Interviewer: The target is a winged helix-turn-helix transcriptional regulator from an unclassified Streptomyces, possibly just one domain of it: MPEEVEEARRQMCRVLTTISGRWKMEILRLLNERTHRFGEFRHEIPQVTQHMLTKQLRELESDGLMDRTVYAEVSPRVESTLTDKARSP

The starting antibody Fv, numbered sequentially along each chain, is: VH: QVQLQESGPGLVKPSQTLSLSCTVSGGSISDNIYLWSWIRQYPGKGLEWIGYINSRGDTLYNPSLKSRITISQHTSENQFSLKLNSVTVADTAVYYCARTEYDFEETMTPSIWGQGTMVTVSS VL: QSVLTQPPSASGSPGQSVTISCTGTSSDIGGGYAVSWYQHHPGKAPKLIISENYRSSSGVPDRFSGSKSGNTASLTVSGLQAEDEAEYYCSSGSSSNKIVFGGGTKLTVL

Structure prediction before any mutation:
Amino acid sequence: MPEEVEEARRQMCRVLTTISGRWKMEILRLLNERTHRFGEFRHEIPQVTQHMLTKQLRELESDGLMDRTVYAEVSPRVESTLTDKARSP
Amino acid sequence: QVQLQESGPGLVKPSQTLSLSCTVSGGSISDNIYLWSWIRQYPGKGLEWIGYINSRGDTLYNPSLKSRITISQHTSENQFSLKLNSVTVADTAVYYCARTEYDFEETMTPSIWGQGTMVTVSS
Amino acid sequence: QSVLTQPPSASGSPGQSVTISCTGTSSDIGGGYAVSWYQHHPGKAPKLIISENYRSSSGVPDRFSGSKSGNTASLTVSGLQAEDEAEYYCSSGSSSNKIVFGGGTKLTVL
């Protein structure tokens, strides 16, 4: 295994075991399927509070597991997308 | 650390164009997770958001001002600018530039501000 | 006029706690939009001290805290110190996709 792939896997395990549990795993699963907006996460995980969801998304972004893309439109939107780092086993 | 600094003339005559520049140091205006905003504070009054520009050059302006505003990015100088046409005494204010986060719930938060520059519109 | 309502002034003695309110409507704070608080000392850049009722910037003491309920957000400064004397502004997102601001509260340390 390339060392880059193994390091990415160790980082993902560290995030999943030391910080979160359930919410981060669900968010990453959804992002593996497609890009999401905040309301789409709330729809798929109705038991998560807005506050908790924001916190988890910020932590995943900080850890390099997802990117935020901002569109400066009349009704601005923010999309969350899995990074290549997070896709590697 | 990221720092922002406004620059431009402190005095502008009515009907002229107000031009301001914001220089960013310790960070890049091409970073795709930030918006770059202009905000102004009237003498003895509150704050008013003017508009913003993203890393791709897309803009959104305050509807009350949008017919007079142009916000532009100058990537090679790591700067962004504000032009406000046809100024009047009512445009007298302290003008701030700010690095703005657009959080996941789609709420804008100006997180890092410049020190501000006073612009007086007077004959 | 400012969209969000703040008291124009507040005061407290060193070591006490002071709470500053920020009241909006269902179109902003009451609509679930994030609230932020700024500290502004004269002649300096405004400093973000609270975002989404959490401390969000480095260098901000833990004695600054935020909360919100309904249409009202609150900034609490505990263990008040002389350097906390400043003007404090709240902000919120809104359904009109604009940042809306409070009118500011001048905090005096007695």
């Amino acid at each position: 295994m390339p060392e880059e792939v193994e390091e990415a896997r160790r980082q993902m395990c560290r995030v999943l075991t030391t910080i979160s549990g359930r919410w981060k795993m669900e968010i990453l699963r959804l992002l593996n399927e497609r890009t999401h907006r905040f309301g789409e996460f709330r729809h798929e995980i109705p038991q998560v509070t807005q506050h908790m969801l924001t916190k988890q998304l910020r932590e995943l972004e900080s850890d390099g597991l997802m990117d935020r893309t901002v569109y400066a439109e009349v009704s601005p939107r923010v999309e969350s997308t899995l990074t290549d780092k997070a896709r590697s086993p | 650390q990221v720092q922002l600094q406004e620059s431009g003339p402190g005095l502008v005559k009515p009907s002229q164009t107000l031009s301001l520049s914001c220089t960013v140091s310790g960070g890049s205006i091409s970073d795709n997770i930030y918006l770059w905003s202009w905000i102004r504070q009237y003498p003895g009054k509150g704050l008013e958001w003017i508009g913003y520009i993203n890393s791709r050059g897309d803009t959104l302006y305050n509807p009350s001002l949008k017919s007079r505003i142009t916000i532009s990015q100058h990537t090679s100088e790591n700067q962004f600018s504000l032009k406000l046409n046809s100024v009047t005494v009512a445009d007298t204010a302290v003008y701030y530039c700010a690095r703005t986060e657009y959080d996941f719930e789609e709420t804008m938060t100006p997180s890092i501000w410049g020190q501000g520059t006073m612009v007086t519109v007077s004959s | 006029q400012s969209v969000l309502t703040q008291p124009p002034s507040a005061s407290g003695s060193p070591g006490q706690s002071v709470t500053i309110s920020c009241t909006g409507t269902s179109s902003d704070i009451g609509g679930g939009y994030a609230v932020s608080w700024y500290q502004h000392h004269p002649g300096k850049a405004p400093k973000l001290i609270i975002s989404e009722n959490y401390r969000s910037s480095s260098g901000v003491p833990d004695r600054f805290s935020g909360s919100k309920s309904g249409n009202t957000a609150s900034l609490t400064v505990s263990g008040l110190q002389a350097e906390d004397e400043a003007e404090y502004y709240c902000s919120s997102g809104s359904s009109s996709n604009k940042i809306v601001f409070g009118g500011g509260t001048k905090l005096t340390v007695l």

Designer: All structures and effects here are computed predictions, with no experimental confirmation.

Interviewer: Is the target predicted to be bound less tightly after VH Y52F and L60F?

Designer: Yes, far less tightly. In CDR-H2, Tyr52 only grazes target Pro76, and Leu60 target Val74. One position loses a hydroxyl and the other gains a ring, leaving no reliable pose. Such light contacts don't explain so large a drop.

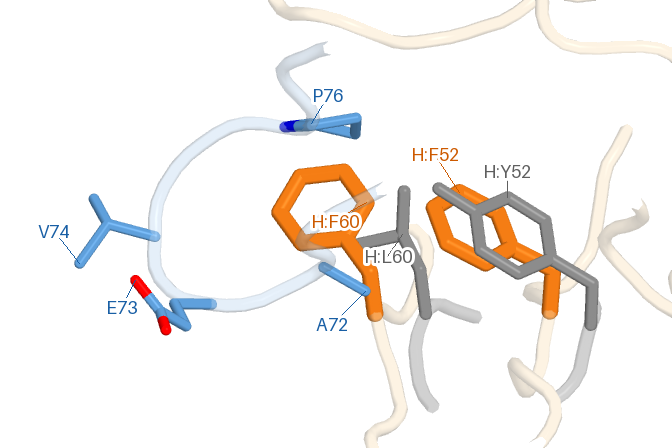
VH Y52F and L60F near target Val74 and Pro76, with old side chains gray, new ones orange and target residues blue. Only one of the repeated predictions is pictured each time, with dashes for its possible hydrogen bonds; some don't hold up in repeat predictions, and the text doesn't count them.

Interviewer: Does a candidate with VH D58I, VH L60F and VL Y54S bind less or more avidly than the parent sequence in the predictions?

Designer: Less avidly, and its placement is uncertain. Neither VH Asp58 in CDR-H2 nor VL Tyr54 in CDR-L2 has a steady target contact to lose. L60F is common to both candidates so far, but is never tested alone.

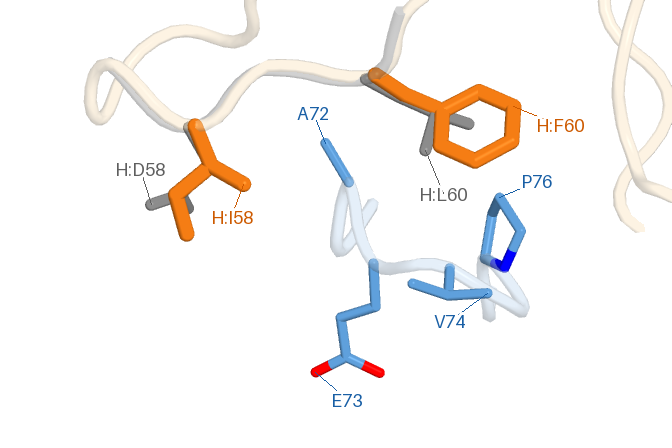
VH D58I and L60F, laid onto the parent's pose, near target Val74 and Pro76.

Interviewer: True or false: VL E52R would boost predicted affinity.

Designer: False; it falls sharply, with no dependable pose. Glu52 in CDR-L2 lightly touches target Thr54 and Arg58. Reversing its charge puts an arginine near an arginine, so repulsion is a likely cause.

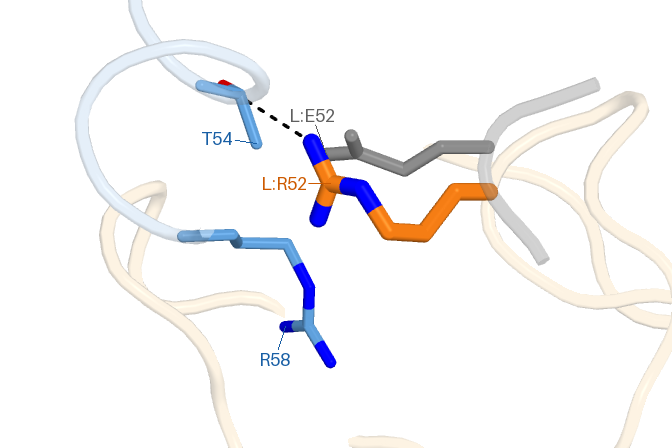
VL E52R beside target Thr54 and Arg58.

Interviewer: Assess whether VH I33L with D58T damages modelled binding.

Designer: It does; binding suffers and the pose is unresolved. Neither Ile33 in CDR-H1 nor Asp58 steadily touches the target, so contacts offer no explanation.

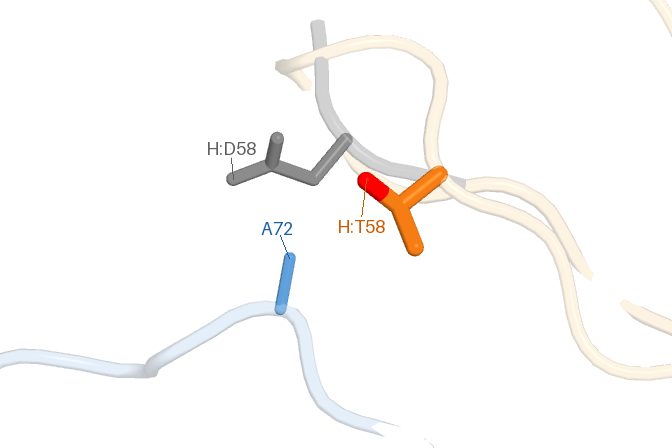
VH D58T with target Ala72.

Interviewer: Should we expect a looser hold after VH L60N, F104Y and E106V?

Designer: Yes, far looser, with no trustworthy pose. Besides making position 60 polar, this alters two well-connected CDR-H3 residues. Phe104 nestles among target Phe38, Leu57, Arg58, Glu61, Met66 and Arg68, where an added hydroxyl may fit poorly. Glu106 forms a salt bridge with target Arg37, lies against Arg77 and Val78, and hydrogen-bonds to the Val78 backbone. Valine's side chain can make neither polar interaction, though the mutations' separate costs are unknown.

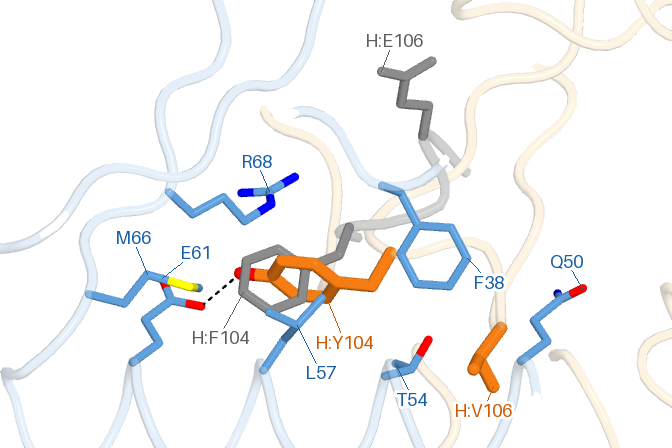
VH F104Y and E106V, with target residues including Phe38, Leu57, Met66 and Arg68.

Interviewer: With VH Y102F, VL S51N and VL S56P, is predicted binding less or more avid?

Designer: More avid, so this becomes the parent sequence. In CDR-H3, Phe102 keeps tyrosine's backbone hydrogen bond to target Arg68 and its packing on Val70 and Pro76, and adds Ala72. VH Leu35 now also meets Ala72, and VH Asn54 bonds to that residue's backbone, although VL Arg55 comes close to the like-charged target Arg58. VL framework position 51 gives up a faint touch on Arg58, while position 56 in CDR-L2 still has no steady contact.

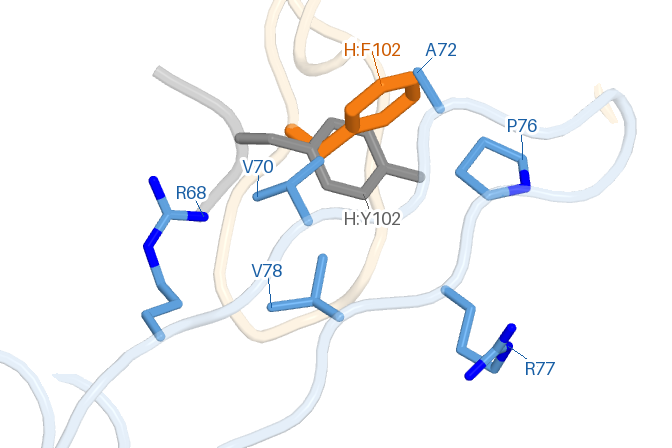
VH Y102F among target Arg68, Val70, Ala72 and Pro76.

Interviewer: True or false: the reversal VH F102Y would raise computed affinity.

Designer: False; it goes down. Tyrosine keeps the contacts and even adds a hydrogen bond to the target Glu73 backbone, while VL Glu52 gains packing on target Thr54. This isolates phenylalanine's advantage. Perhaps drawing a hydroxyl out of water against this largely nonpolar patch costs more than the bond repays.

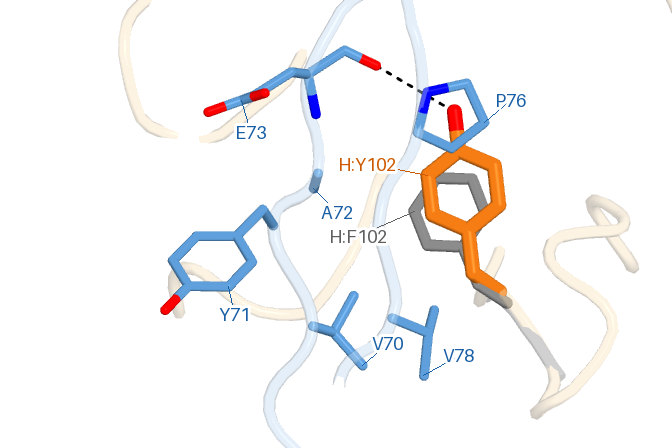
VH F102Y near target Val70, Ala72, Glu73 and Pro76.

Interviewer: Assess whether VH T59F with L60Y harms predicted binding.

Designer: It doesn't; binding improves, and both mutations join the parent sequence. Position 59 in CDR-H2 still just brushes target Val74, and Tyr60 rests on it as leucine does in the preceding parent. The ring may cover that valine better, but the contacts don't separate the two contributions.

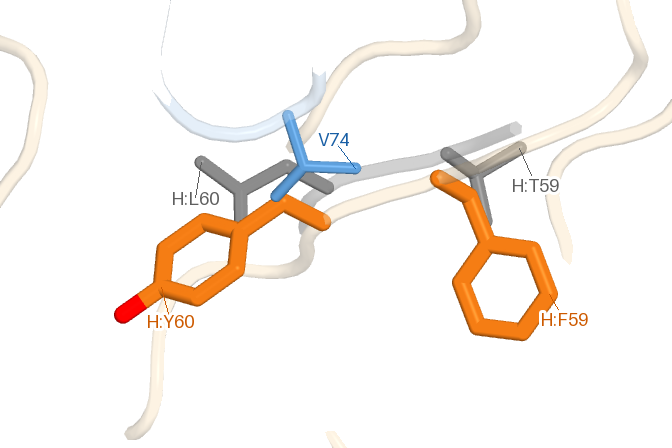
VH T59F and L60Y beside target Val74.

Interviewer: Will the modelled grip weaken after VH Y60N, VH F102Y and VL I99V?

Designer: Yes, it weakens. Asn60 lets go of target Val74. Tyr102 bonds to target Arg68 and the Glu73 backbone, but lacks the packing on Tyr71 and Val78 that Phe102 has in this parent. Also gone are VH Tyr52's bond to the Val74 backbone, VH Asp103's salt bridge with target Arg58, and VH Phe104's contact with target Phe38. VL position 99 in CDR-L3 has no steady contact either way.

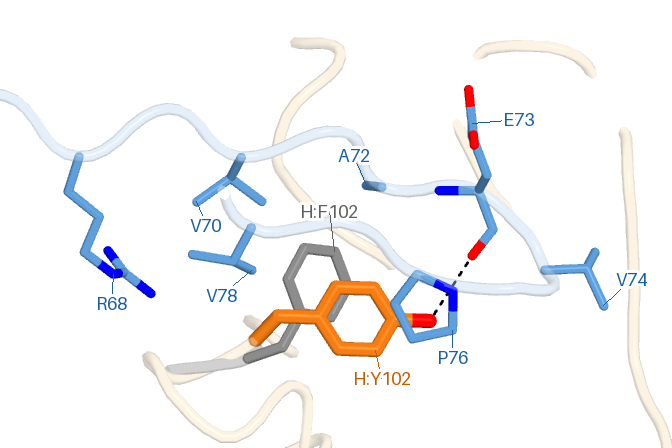
VH F102Y with target Arg68, Val70, Glu73 and Val78.

Interviewer: Is a candidate with VH I33L, F59I and Y60R expected to bind less or more avidly?

Designer: Less avidly. Ile33 now sits against target Val70, whereas leucine only skims Val70 and Ala72. Position 59 stays marginal, and Arg60 trades packing on target Val74 for a hydrogen bond to Ser75. Lost nonpolar contact plausibly outweighs that bond.

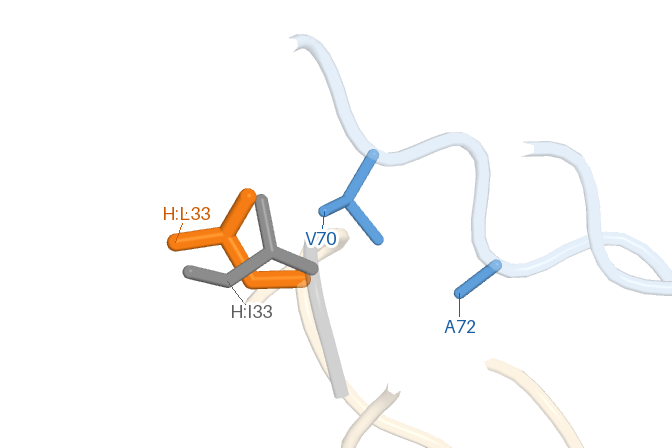
VH I33L near target Val70 and Ala72.

Interviewer: True or false: VH Y60N alone would lift predicted affinity.

Designer: False; it declines. Small, polar asparagine hardly reaches target Val74, which suggests tyrosine's covering of that residue matters. VH Phe102 also loses target Tyr71, and the salt bridge from VH Asp103 to target Arg58 disappears.

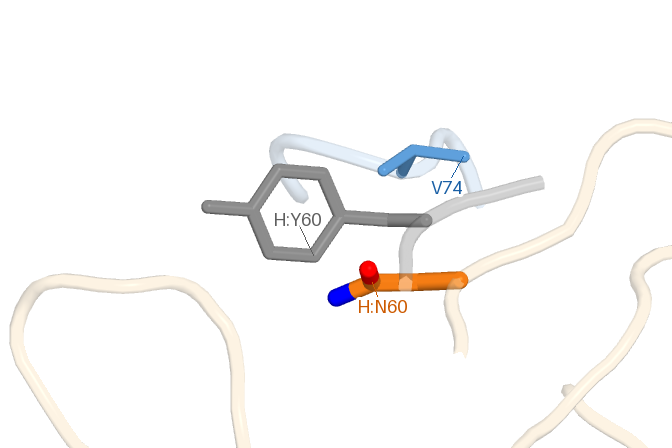
VH Y60N beside target Val74.

Interviewer: Assess whether VH F102E with E105S hurts computed binding.

Designer: It does, severely, and no convincing pose remains. F102E puts a charge where a ring lies across target Val70, Tyr71, Ala72, Pro76 and Val78. E105S shortens a CDR-H3 side chain that contacts target Phe38 and Gln50 and hydrogen-bonds to Thr54. Either could be costly.

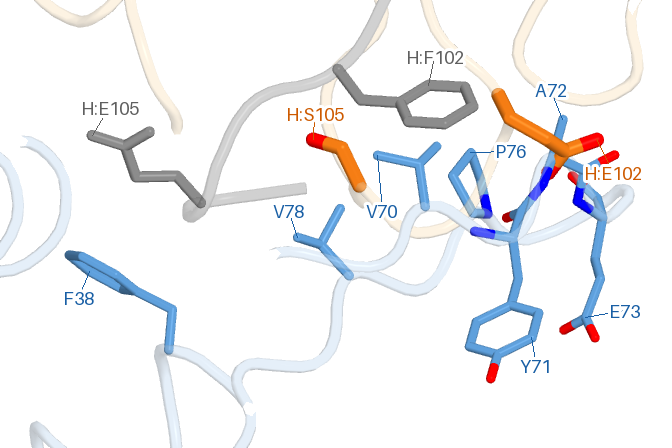
VH F102E and E105S, laid onto the parent's pose, near target Phe38, Val70 and Pro76.

Interviewer: Is binding predicted to be less tight after VH E106Y, VL Y54H and VL R55Y?

Designer: Yes, much less tight, without a credible pose. Tyrosine cannot replace VH Glu106's salt bridge to target Arg37, and VL Y54H shrinks a ring resting on target His51. Removing VL Arg55's charge near target Arg58 might be helpful, but any benefit is hidden in this combination.

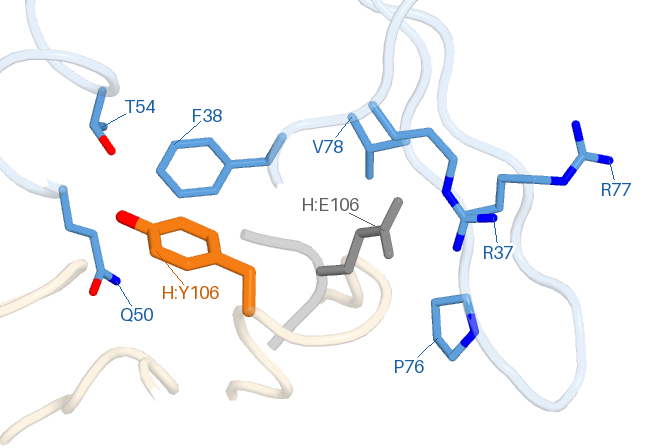
VH E106Y, laid onto the parent's pose, near target Arg37, Arg77 and Val78.

Interviewer: On the present parent sequence, does VH F102Y alone make modelled binding less or more avid?

Designer: Far less avid. Tyr102 has a backbone bond to target Arg68 and keeps most of the ring's packing, but loses Tyr71. VH Asn54 gains packing on target Ala72, while VH Tyr60 leaves Val74, VH Met108 leaves Pro76, and VH Asp103 loses its bridge to Arg58. The hydroxyl seems to unsettle neighboring contacts.

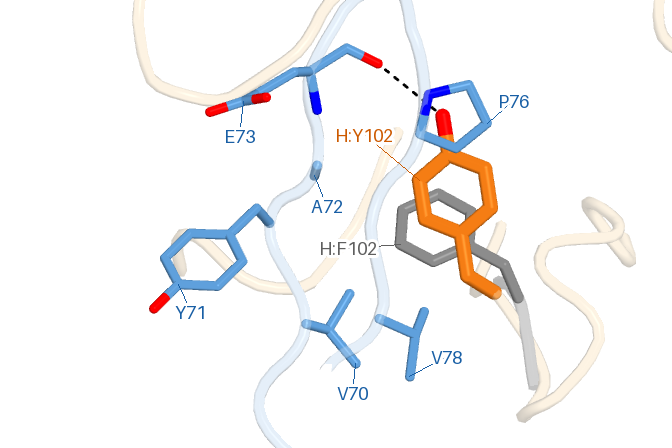
VH F102Y among target Val70, Tyr71, Ala72 and Pro76.

Interviewer: True or false: VH F104V would increase expected affinity.

Designer: False; it drops steeply. Valine touches target Thr54, Arg58 and Arg68, but no longer Phe38, Leu57 or Met66. It is probably too short to fill that hydrophobic pocket. Elsewhere, VH Ile33 parts from target Val70, Phe102 from Tyr71, and Asp103 from Arg58.

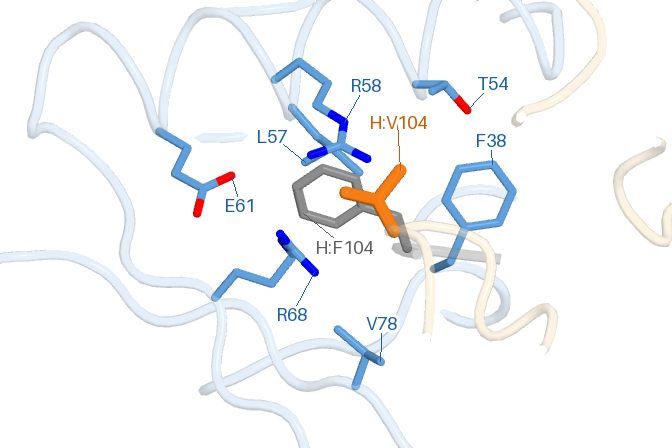
VH F104V with target Phe38, Thr54, Leu57, Arg58 and Arg68.

Interviewer: Assess whether VH I33T impairs predicted binding.

Designer: It does; binding suffers. Threonine only grazes target Val70 and Ala72, and VH Phe102 loses target Tyr71. Threonine is smaller and more polar than isoleucine, and the leucine tried earlier also loses the packing on Val70, so shape may matter alongside hydrophobicity.

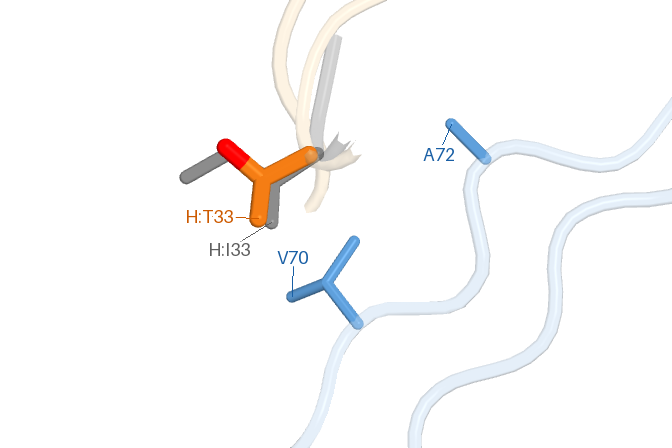
VH I33T near target Val70 and Ala72.

Interviewer: Will the target be held less tightly in the predictions after VH L35V?

Designer: No, more tightly, and the mutation is kept. In CDR-H1, valine packs on target Ala72 just as leucine does. VL Lys98 gains a hydrogen bond to the target Val74 backbone, and VL Glu52 meets target Thr54. The smaller side chain may let the target settle differently, though the contacts don't establish why it helps. VH Phe102 loses target Tyr71, Met108 loses Pro76, and Asp103 loses Arg58, so those interactions appear dispensable. Poorer candidates also gain the Thr54 contact, so it is not enough by itself.

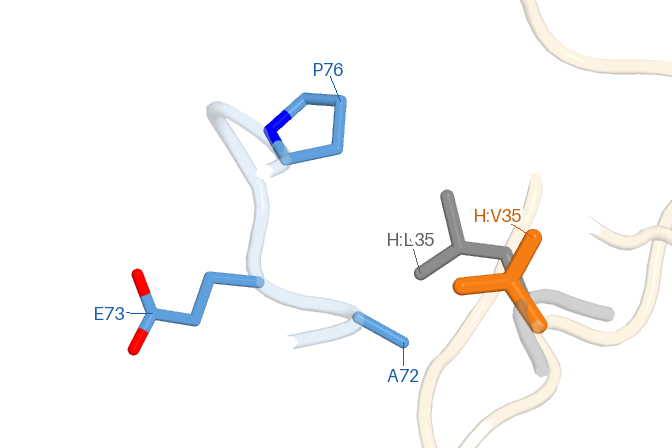
VH L35V near target Ala72, Glu73 and Pro76.

Interviewer: Which design comes out best overall?

Designer: That last candidate, with a confidently modelled interface and far better predicted binding than the start. It carries VH L35V, T59F, L60Y and Y102F, plus VL S51N and S56P: VH: QVQLQESGPGLVKPSQTLSLSCTVSGGSISDNIYVWSWIRQYPGKGLEWIGYINSRGDFYYNPSLKSRITISQHTSENQFSLKLNSVTVADTAVYYCARTEFDFEETMTPSIWGQGTMVTVSS VL: QSVLTQPPSASGSPGQSVTISCTGTSSDIGGGYAVSWYQHHPGKAPKLIINENYRPSSGVPDRFSGSKSGNTASLTVSGLQAEDEAEYYCSSGSSSNKIVFGGGTKLTVL

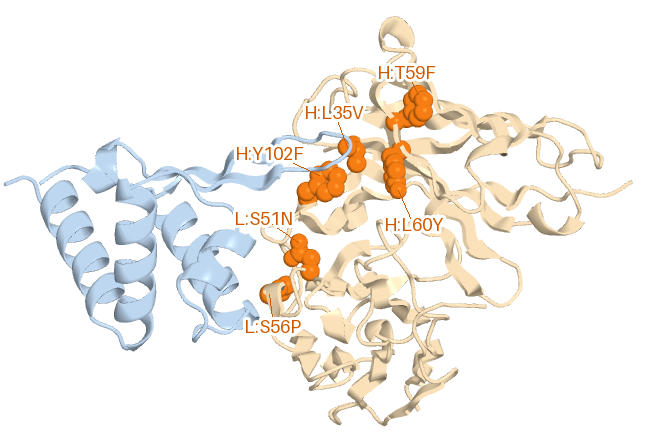
The final complex, with the target pale blue, the binder pale orange and side chains that differ from the start as orange spheres.

Interviewer: What does this target want from a binder?

Designer: The predictions favor two phenylalanines in CDR-H3: VH Phe104 in the pocket around target Phe38, Leu57 and Met66, and VH Phe102 across target Val70, Ala72 and Pro76. Nearby, they favor VH Ile33 on Val70, a compact VH Val35 on Ala72, and VH Tyr60 covering Val74.

Polar contacts frame that packing. VH Glu106 pairs with target Arg37, and VL Glu52 with target Arg58. VH Glu105 bonds to target Gln50, while VH Tyr52, VH Asn54 and VL Lys98 bond to the backbone of the target loop holding Ala72 and Val74. Keeping Glu105 and Glu106 looks prudent, though neither is mutated alone.

The predictions disfavor a hydroxyl on the VH 102 ring, shrinking VH 104 to valine, small polar side chains at VH 33 or 60, and a positive charge at VL 52. Here, an extra hydrogen bond is not expected to make up for poorer nonpolar fit.